The target is a DUF2505 domain-containing protein from Nocardioidaceae, possibly one domain of a longer chain. Its binding site is a largely hydrophobic surface formed by helices, loops and strands, with charged side chains around the rim.

Target sequence: MIRRGSGHDGAMKVTHTATYEAPLAEVYAMLTDPGFRRYAADATGVLSADVTVEPAGGGHVVTIDQVQPTEGVPAFAKKFAGETTRAVQVETWTSQDRATLTVQTPGRPTDVSGDYVLTEQGGTTTQTFTGEVKVKVPLIKDRLEKLMAQLFSEGRDKEQAAGAAWLRGQR

Starting binder, a three-helix minibinder of 67 residues: RRLIREAFEAVSSLVSRQVSPEESREFDEILLEYIESALERGISDEEIARDLFELALDFLAFARSSR

In silico complex, binder last:
Amino acid sequence: MIRRGSGHDGAMKVTHTATYEAPLAEVYAMLTDPGFRRYAADATGVLSADVTVEPAGGGHVVTIDQVQPTEGVPAFAKKFAGETTRAVQVETWTSQDRATLTVQTPGRPTDVSGDYVLTEQGGTTTQTFTGEVKVKVPLIKDRLEKLMAQLFSEGRDKEQAAGAAWLRGQR
Amino acid sequence: RRLIREAFEAVSSLVSRQVSPEESREFDEILLEYIESALERGISDEEIARDLFELALDFLAFARSSR
């Protein structure tokens, strides 16, 4: 029972763990490889993904700008919905073993923020996310934040599956 | 309440194609709870309909995996 995580104080805590059967340096190289980030984004079925990976300091900044169609929106609702939705994920890797992460949906109420840490033991690398999901809709904040955290975690599971395939050479 | 009903039905249909049946049911329940609370607070039907679409699009932005 986590009292602190009740959306009444503004955020839902999220932790996610993914493992890869590869050394930390290889996992970092994958996560900062624009080819991999495009491969993983394409596996999610998005309309487009604009991936940039830029060196910064001793690390890299990864930006993934994904656009999806609002397919199936009826004509009367186009004035509310627009033609697409957009999510922008930014990872700032300050070293090979840690990064900050933000996910924002421009003009929408949900943000994710947190940190990745990579650790290695016995040729296996563990990627741990610790952070928060915040939904800026007070009336239903608690339930929606929990559901959004579940979706975020499911997306991280899919990314891990893509990463495992990538490391095996399935591209 | 025709606008709200039409918006809810459109949003529910849109979301159901992209998430699991369980996630879709949970989201529908959240939206219905929002609608009730918003009506009690005097929020207009048009604003409620707009909010339903904003919530759905935000939810779908996080549902990156195909189903």

All structures and outcomes here are model predictions, untested by experiment.

Binder helix 1 lies by target P74 and F76, while helix 2 runs along L139, I140, R143, L144 and L147. Helix 3 stretches from target F80 past T105 and T110 to M148 and L151. Each candidate makes its replacements in the running best, initially the starting binder, and is compared with it.

The first candidate is L3R/R50S, and predicted binding is weaker. Binder L3 in helix 1 rests against target F76, and R50 in helix 3 against F80. The new design cannot be placed reliably. Both replacements plausibly remove nonpolar cover from an aromatic ring, but their effects cannot be separated.

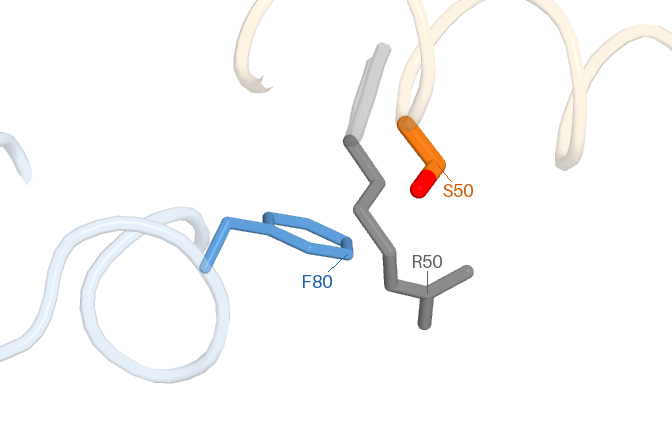
R50S beside target F80, with the old side chain in gray, the new one in orange and target residues in blue. Each close-up shows one of several predicted models, with close polar atoms joined by dashes; the discussion ignores those that don't recur across predictions.

With I30L, predicted affinity decreases. Binder I30 in helix 2 nestles among target I140, R143, L144 and L147, whereas the leucine version has no dependable pose. Leucine is the same size but branches farther from the backbone, suggesting that shape matters here.

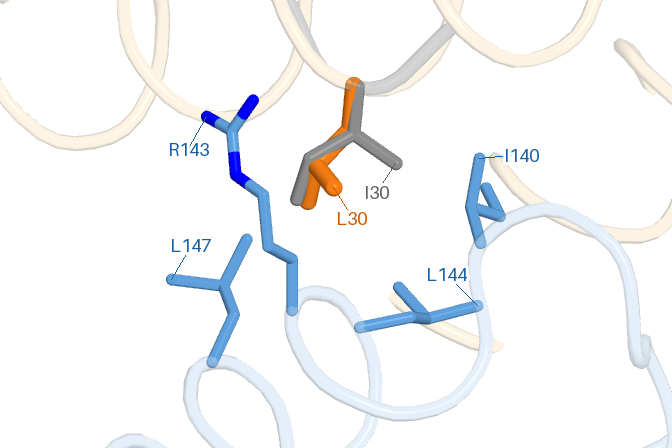
I30L among target I140, R143, L144 and L147.

L55V/F59S, in helix 3, leaves computed binding about the same, and the running best stays. Binder position 55 trades target I140 for L144. F59 reaches target L147, M148 and L151, while serine keeps only M148. Elsewhere, binder E46 gains a salt bridge to target K79, which may help offset the lost hydrophobic contact.

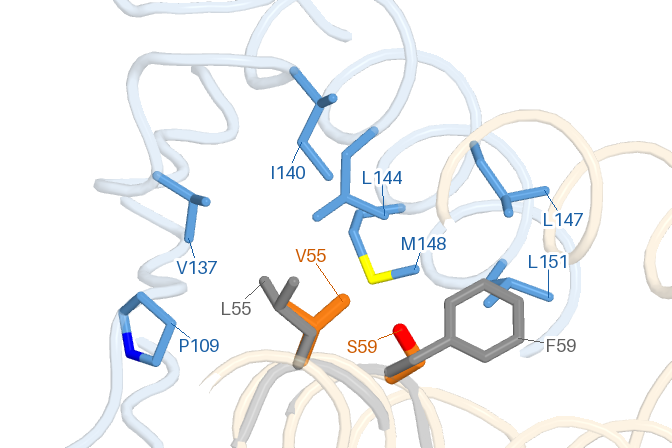
L55V/F59S with target P109, V137, I140, L144, L147, M148 and L151.

E6Y/F27N is inferior by the score. Binder E6 in helix 1 lies against target F76, and F27 in helix 2 against L144 and L147. The model gives no trustworthy placement after the change. A polar asparagine may suit those leucines poorly, though the tyrosine could also be responsible.

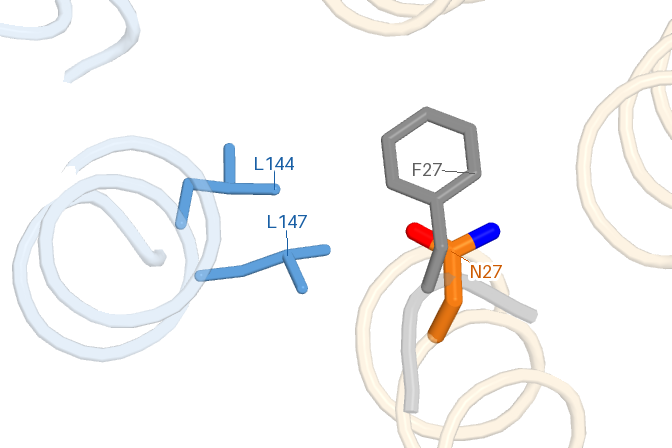
F27N beside target L144 and L147.

For I30M, computed binding goes down. The contacts of binder I30 with target I140, R143, L144 and L147 give way to an uncertain pose. Since flexible methionine and leucine both fall short, isoleucine's compact, β-branched shape may be what fits.

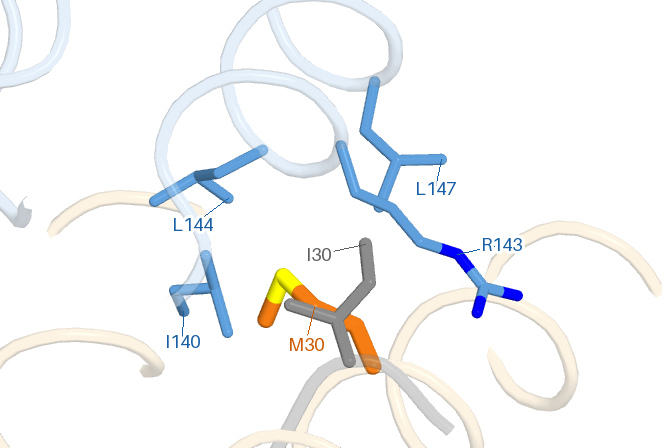
I30M among target I140, R143, L144 and L147.

Under R17Y/E46I, predicted binding is much weaker. Binder R17 in helix 1 hydrogen-bonds to the backbone of target E71, and E46 in helix 3 touches F80. Both replacements remove a charge, but with no reliable new structure, the loss cannot be traced to either.

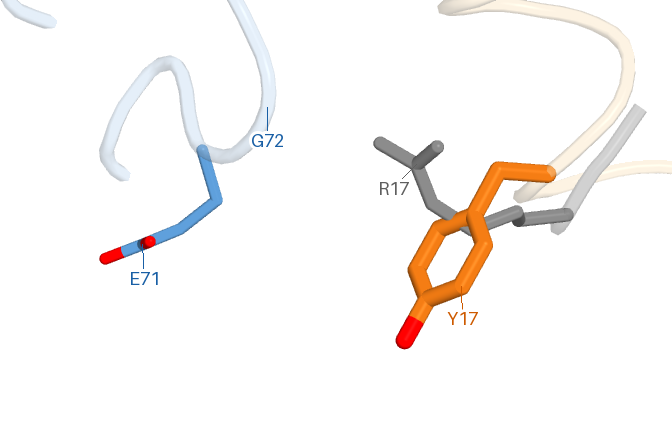
R17Y near target E71 and G72.

The next candidate is F27V, and predicted affinity increases sharply. The binder's phenylalanine contacts target L144 and L147, while valine only grazes L147. Binder L55 now reaches target L144, D58 fits closer to T105, and S66 meets L151, although a few contacts lapse, including the hydrogen bond from binder E23 to target Q150. Removing the bulky ring may let helix 3 settle more snugly. This becomes the running best.

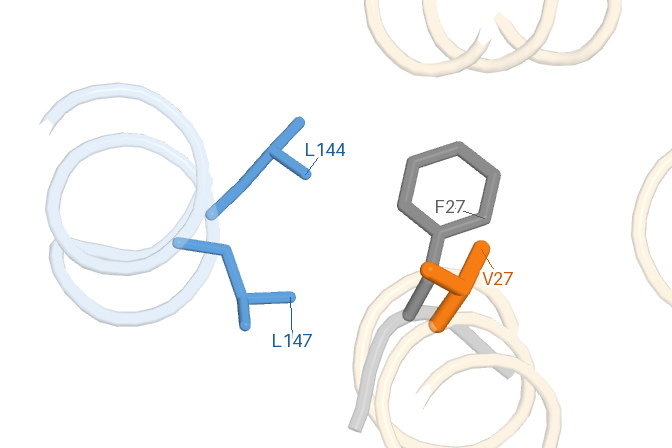
F27V beside target L144 and L147.

Adding E46Q/L60V in helix 3 makes predicted binding stronger. In the running best, binder E46 forms a salt bridge with target K79 and touches F80; glutamine loses the bridge and just brushes F80. Position 60 has no consistent target contact with either side chain. Binder F59 gains target L144, and S66 exchanges a backbone hydrogen bond with K158 for one to the backbone of L151. The benefit may be indirect, and neither replacement can be credited alone. Both join F27V in the running best.

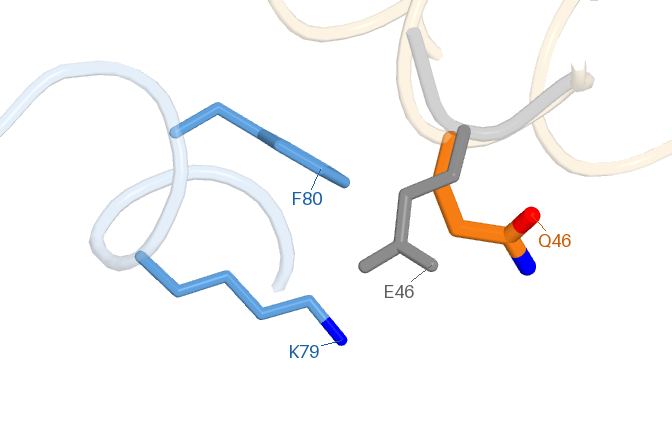
E46Q near target K79 and F80.

With R64S, computed binding goes down steeply. Binder R64, late in helix 3, now hydrogen-bonds to target Q68 and forms a salt bridge with E71. Serine keeps the hydrogen bond but not the bridge, and binder S66 loses its bond to the target L151 backbone. A long, positive side chain seems valuable here.

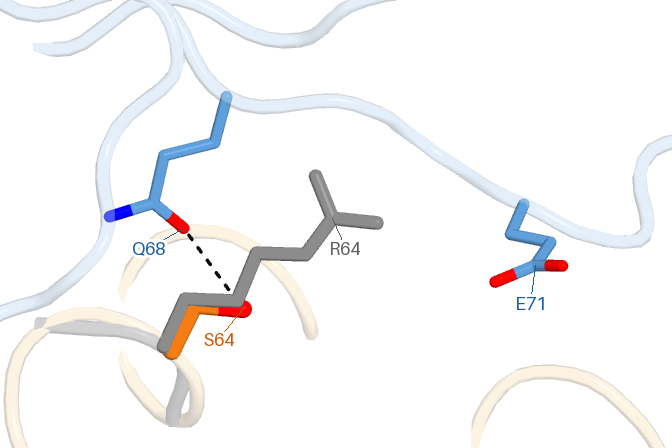
R64S with target Q68 and E71.

L55F proves far inferior by the score. Binder L55 sits against target V137, I140 and L144, and the phenylalanine version yields no credible pose. Smaller valine was tolerated earlier alongside F59S, so the likely problem is too much bulk for this hollow.

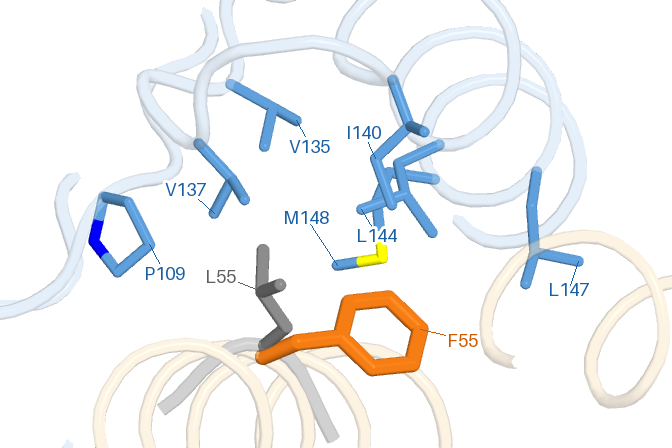
L55F amid target P109, V135, V137, I140, L144, L147 and M148.

Predicted affinity decreases greatly with E26G. Binder E26 in helix 2 pairs with target R143 and leans on L147, while glycine makes no lasting contact. Farther along, binder I30 loses target I140 and S37 loses L139. The missing charge and glycine's tendency to loosen helices could both contribute.

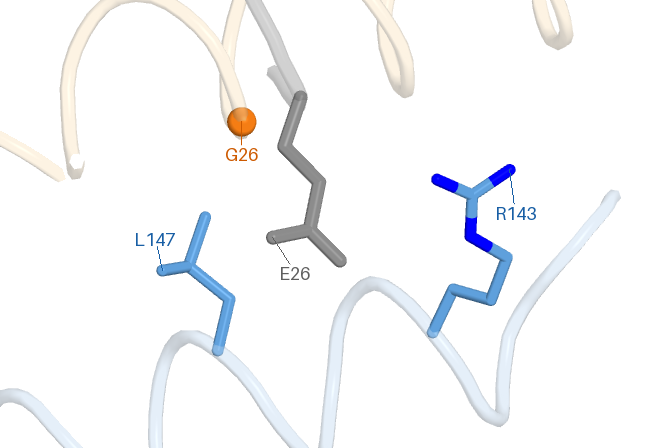
E26G beside target R143 and L147.

For D51F, predicted binding is much weaker. Binder D51 in helix 3 touches target V137, and phenylalanine reaches both V137 and P109. However, binder E54 loses P109 and L55 loses V137. The ring appears to gain its contacts by displacing its neighbours.

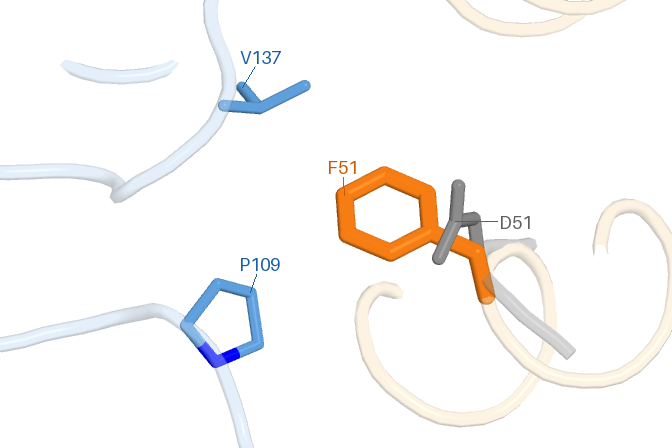
D51F with target P109 and V137.

R41K/D58I sends computed binding far down. Binder R41 in helix 2 rests on target L139, while D58 in helix 3 hydrogen-bonds to T105, T110 and the T110 backbone. The altered binder has no well-defined placement. Isoleucine's side chain cannot make those bonds, making it the likelier cause, though the lysine is not tested separately.

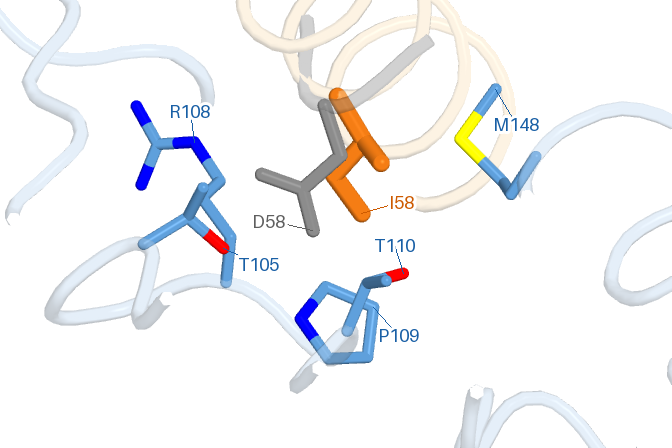
D58I among target T105, R108, P109, T110 and M148.

After E54W, predicted affinity decreases substantially. Glutamate and tryptophan at this helix 3 position both contact target R108 and P109, and binder D58 even gains a salt bridge to R108. Yet binder I30, S37 and S66 lose their links to target I140, L139 and L151, respectively. The large ring may shift the binder, though the local contacts do not explain the drop.

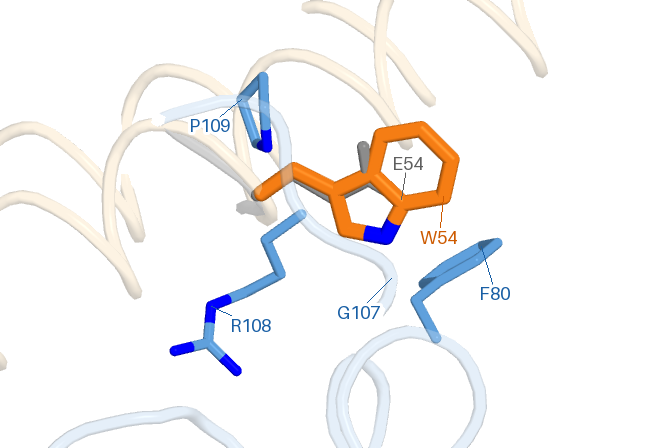
E54W near target F80, G107, R108 and P109.

R67T, at the binder's C-terminus, is far inferior by the score. R67 makes a backbone hydrogen bond with target K158, whereas threonine has no persistent contact. The distant salt bridge from binder E26 to target R143 also disappears. Why a terminal replacement matters so much is unclear from these contacts.

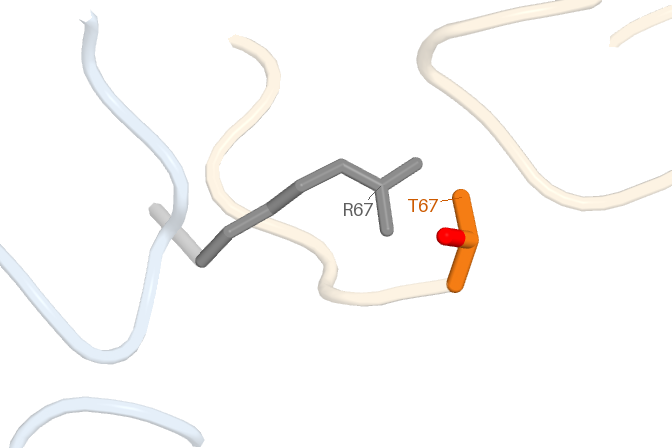
R67T, with the old binder overlaid on the new pose and no target residue near enough to draw.

With I30L/E33D in helix 2, predicted binding is much weaker. Binder L30 retains target R143 and L144 but loses I140. The salt bridge from binder E33 to R143 dwindles to a faint contact with the shorter aspartate, and E26 loses its bridge too. This fits the earlier I30L result and suggests that glutamate's reach matters, although the aspartate's share is unknown.

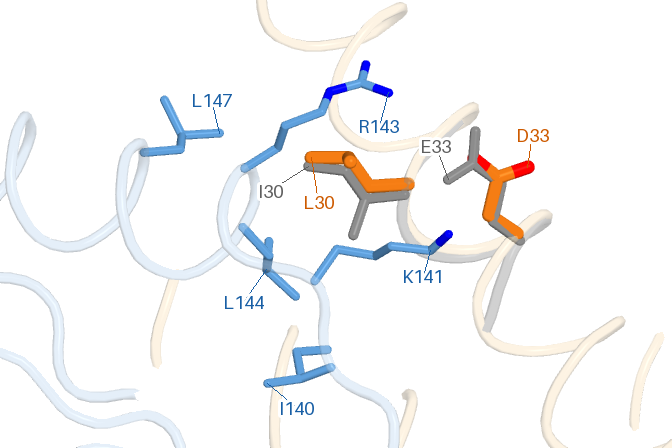
I30L/E33D with target I140, K141, R143, L144 and L147.

The overall best carries F27V/E46Q/L60V. Its predicted binding is much stronger than that of the starting binder, and its interface is modelled with confidence.

Final sequence: RRLIREAFEAVSSLVSRQVSPEESREVDEILLEYIESALERGISDQEIARDLFELALDFVAFARSSR

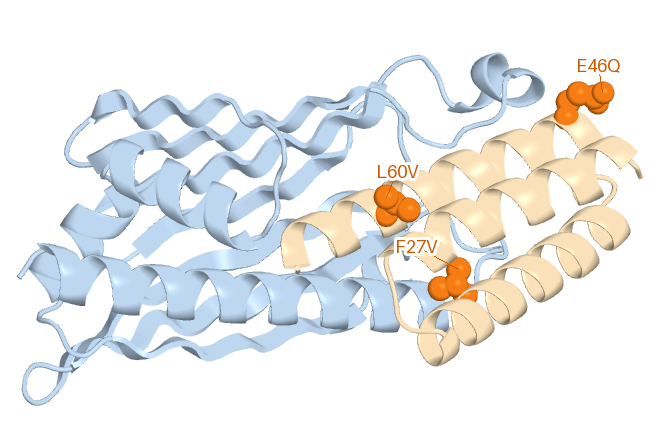
The final complex, with the target in pale blue, the binder in pale orange and the side chains that differ from the start as orange spheres.

The predictions favor a closely fitted hydrophobic centre against target V137, I140, L144 and L147: isoleucine at binder position 30, a modest aliphatic side chain at 55, and valine over phenylalanine at 27. Binder F59 and F62 cover target M148 and L151, although F59S is tolerated together with L55V in the starting design. Binder L3 and F53 cover the aromatic patch at target F76 and F80, and Y34 lies along the loop around L139.

Around this centre, the predictions favor polar side chains with the right reach. Binder glutamates 26, 29 and 33 face target R143, D58 hydrogen-bonds to T105 and T110, and R64 pairs with E71. Q46 and V60 are favored as a pair, and R67 is worth keeping. The changes to avoid are large aromatic rings at binder positions 51, 54 and 55, leucine or methionine at 30, and shortening the charged side chains at 26 and 64.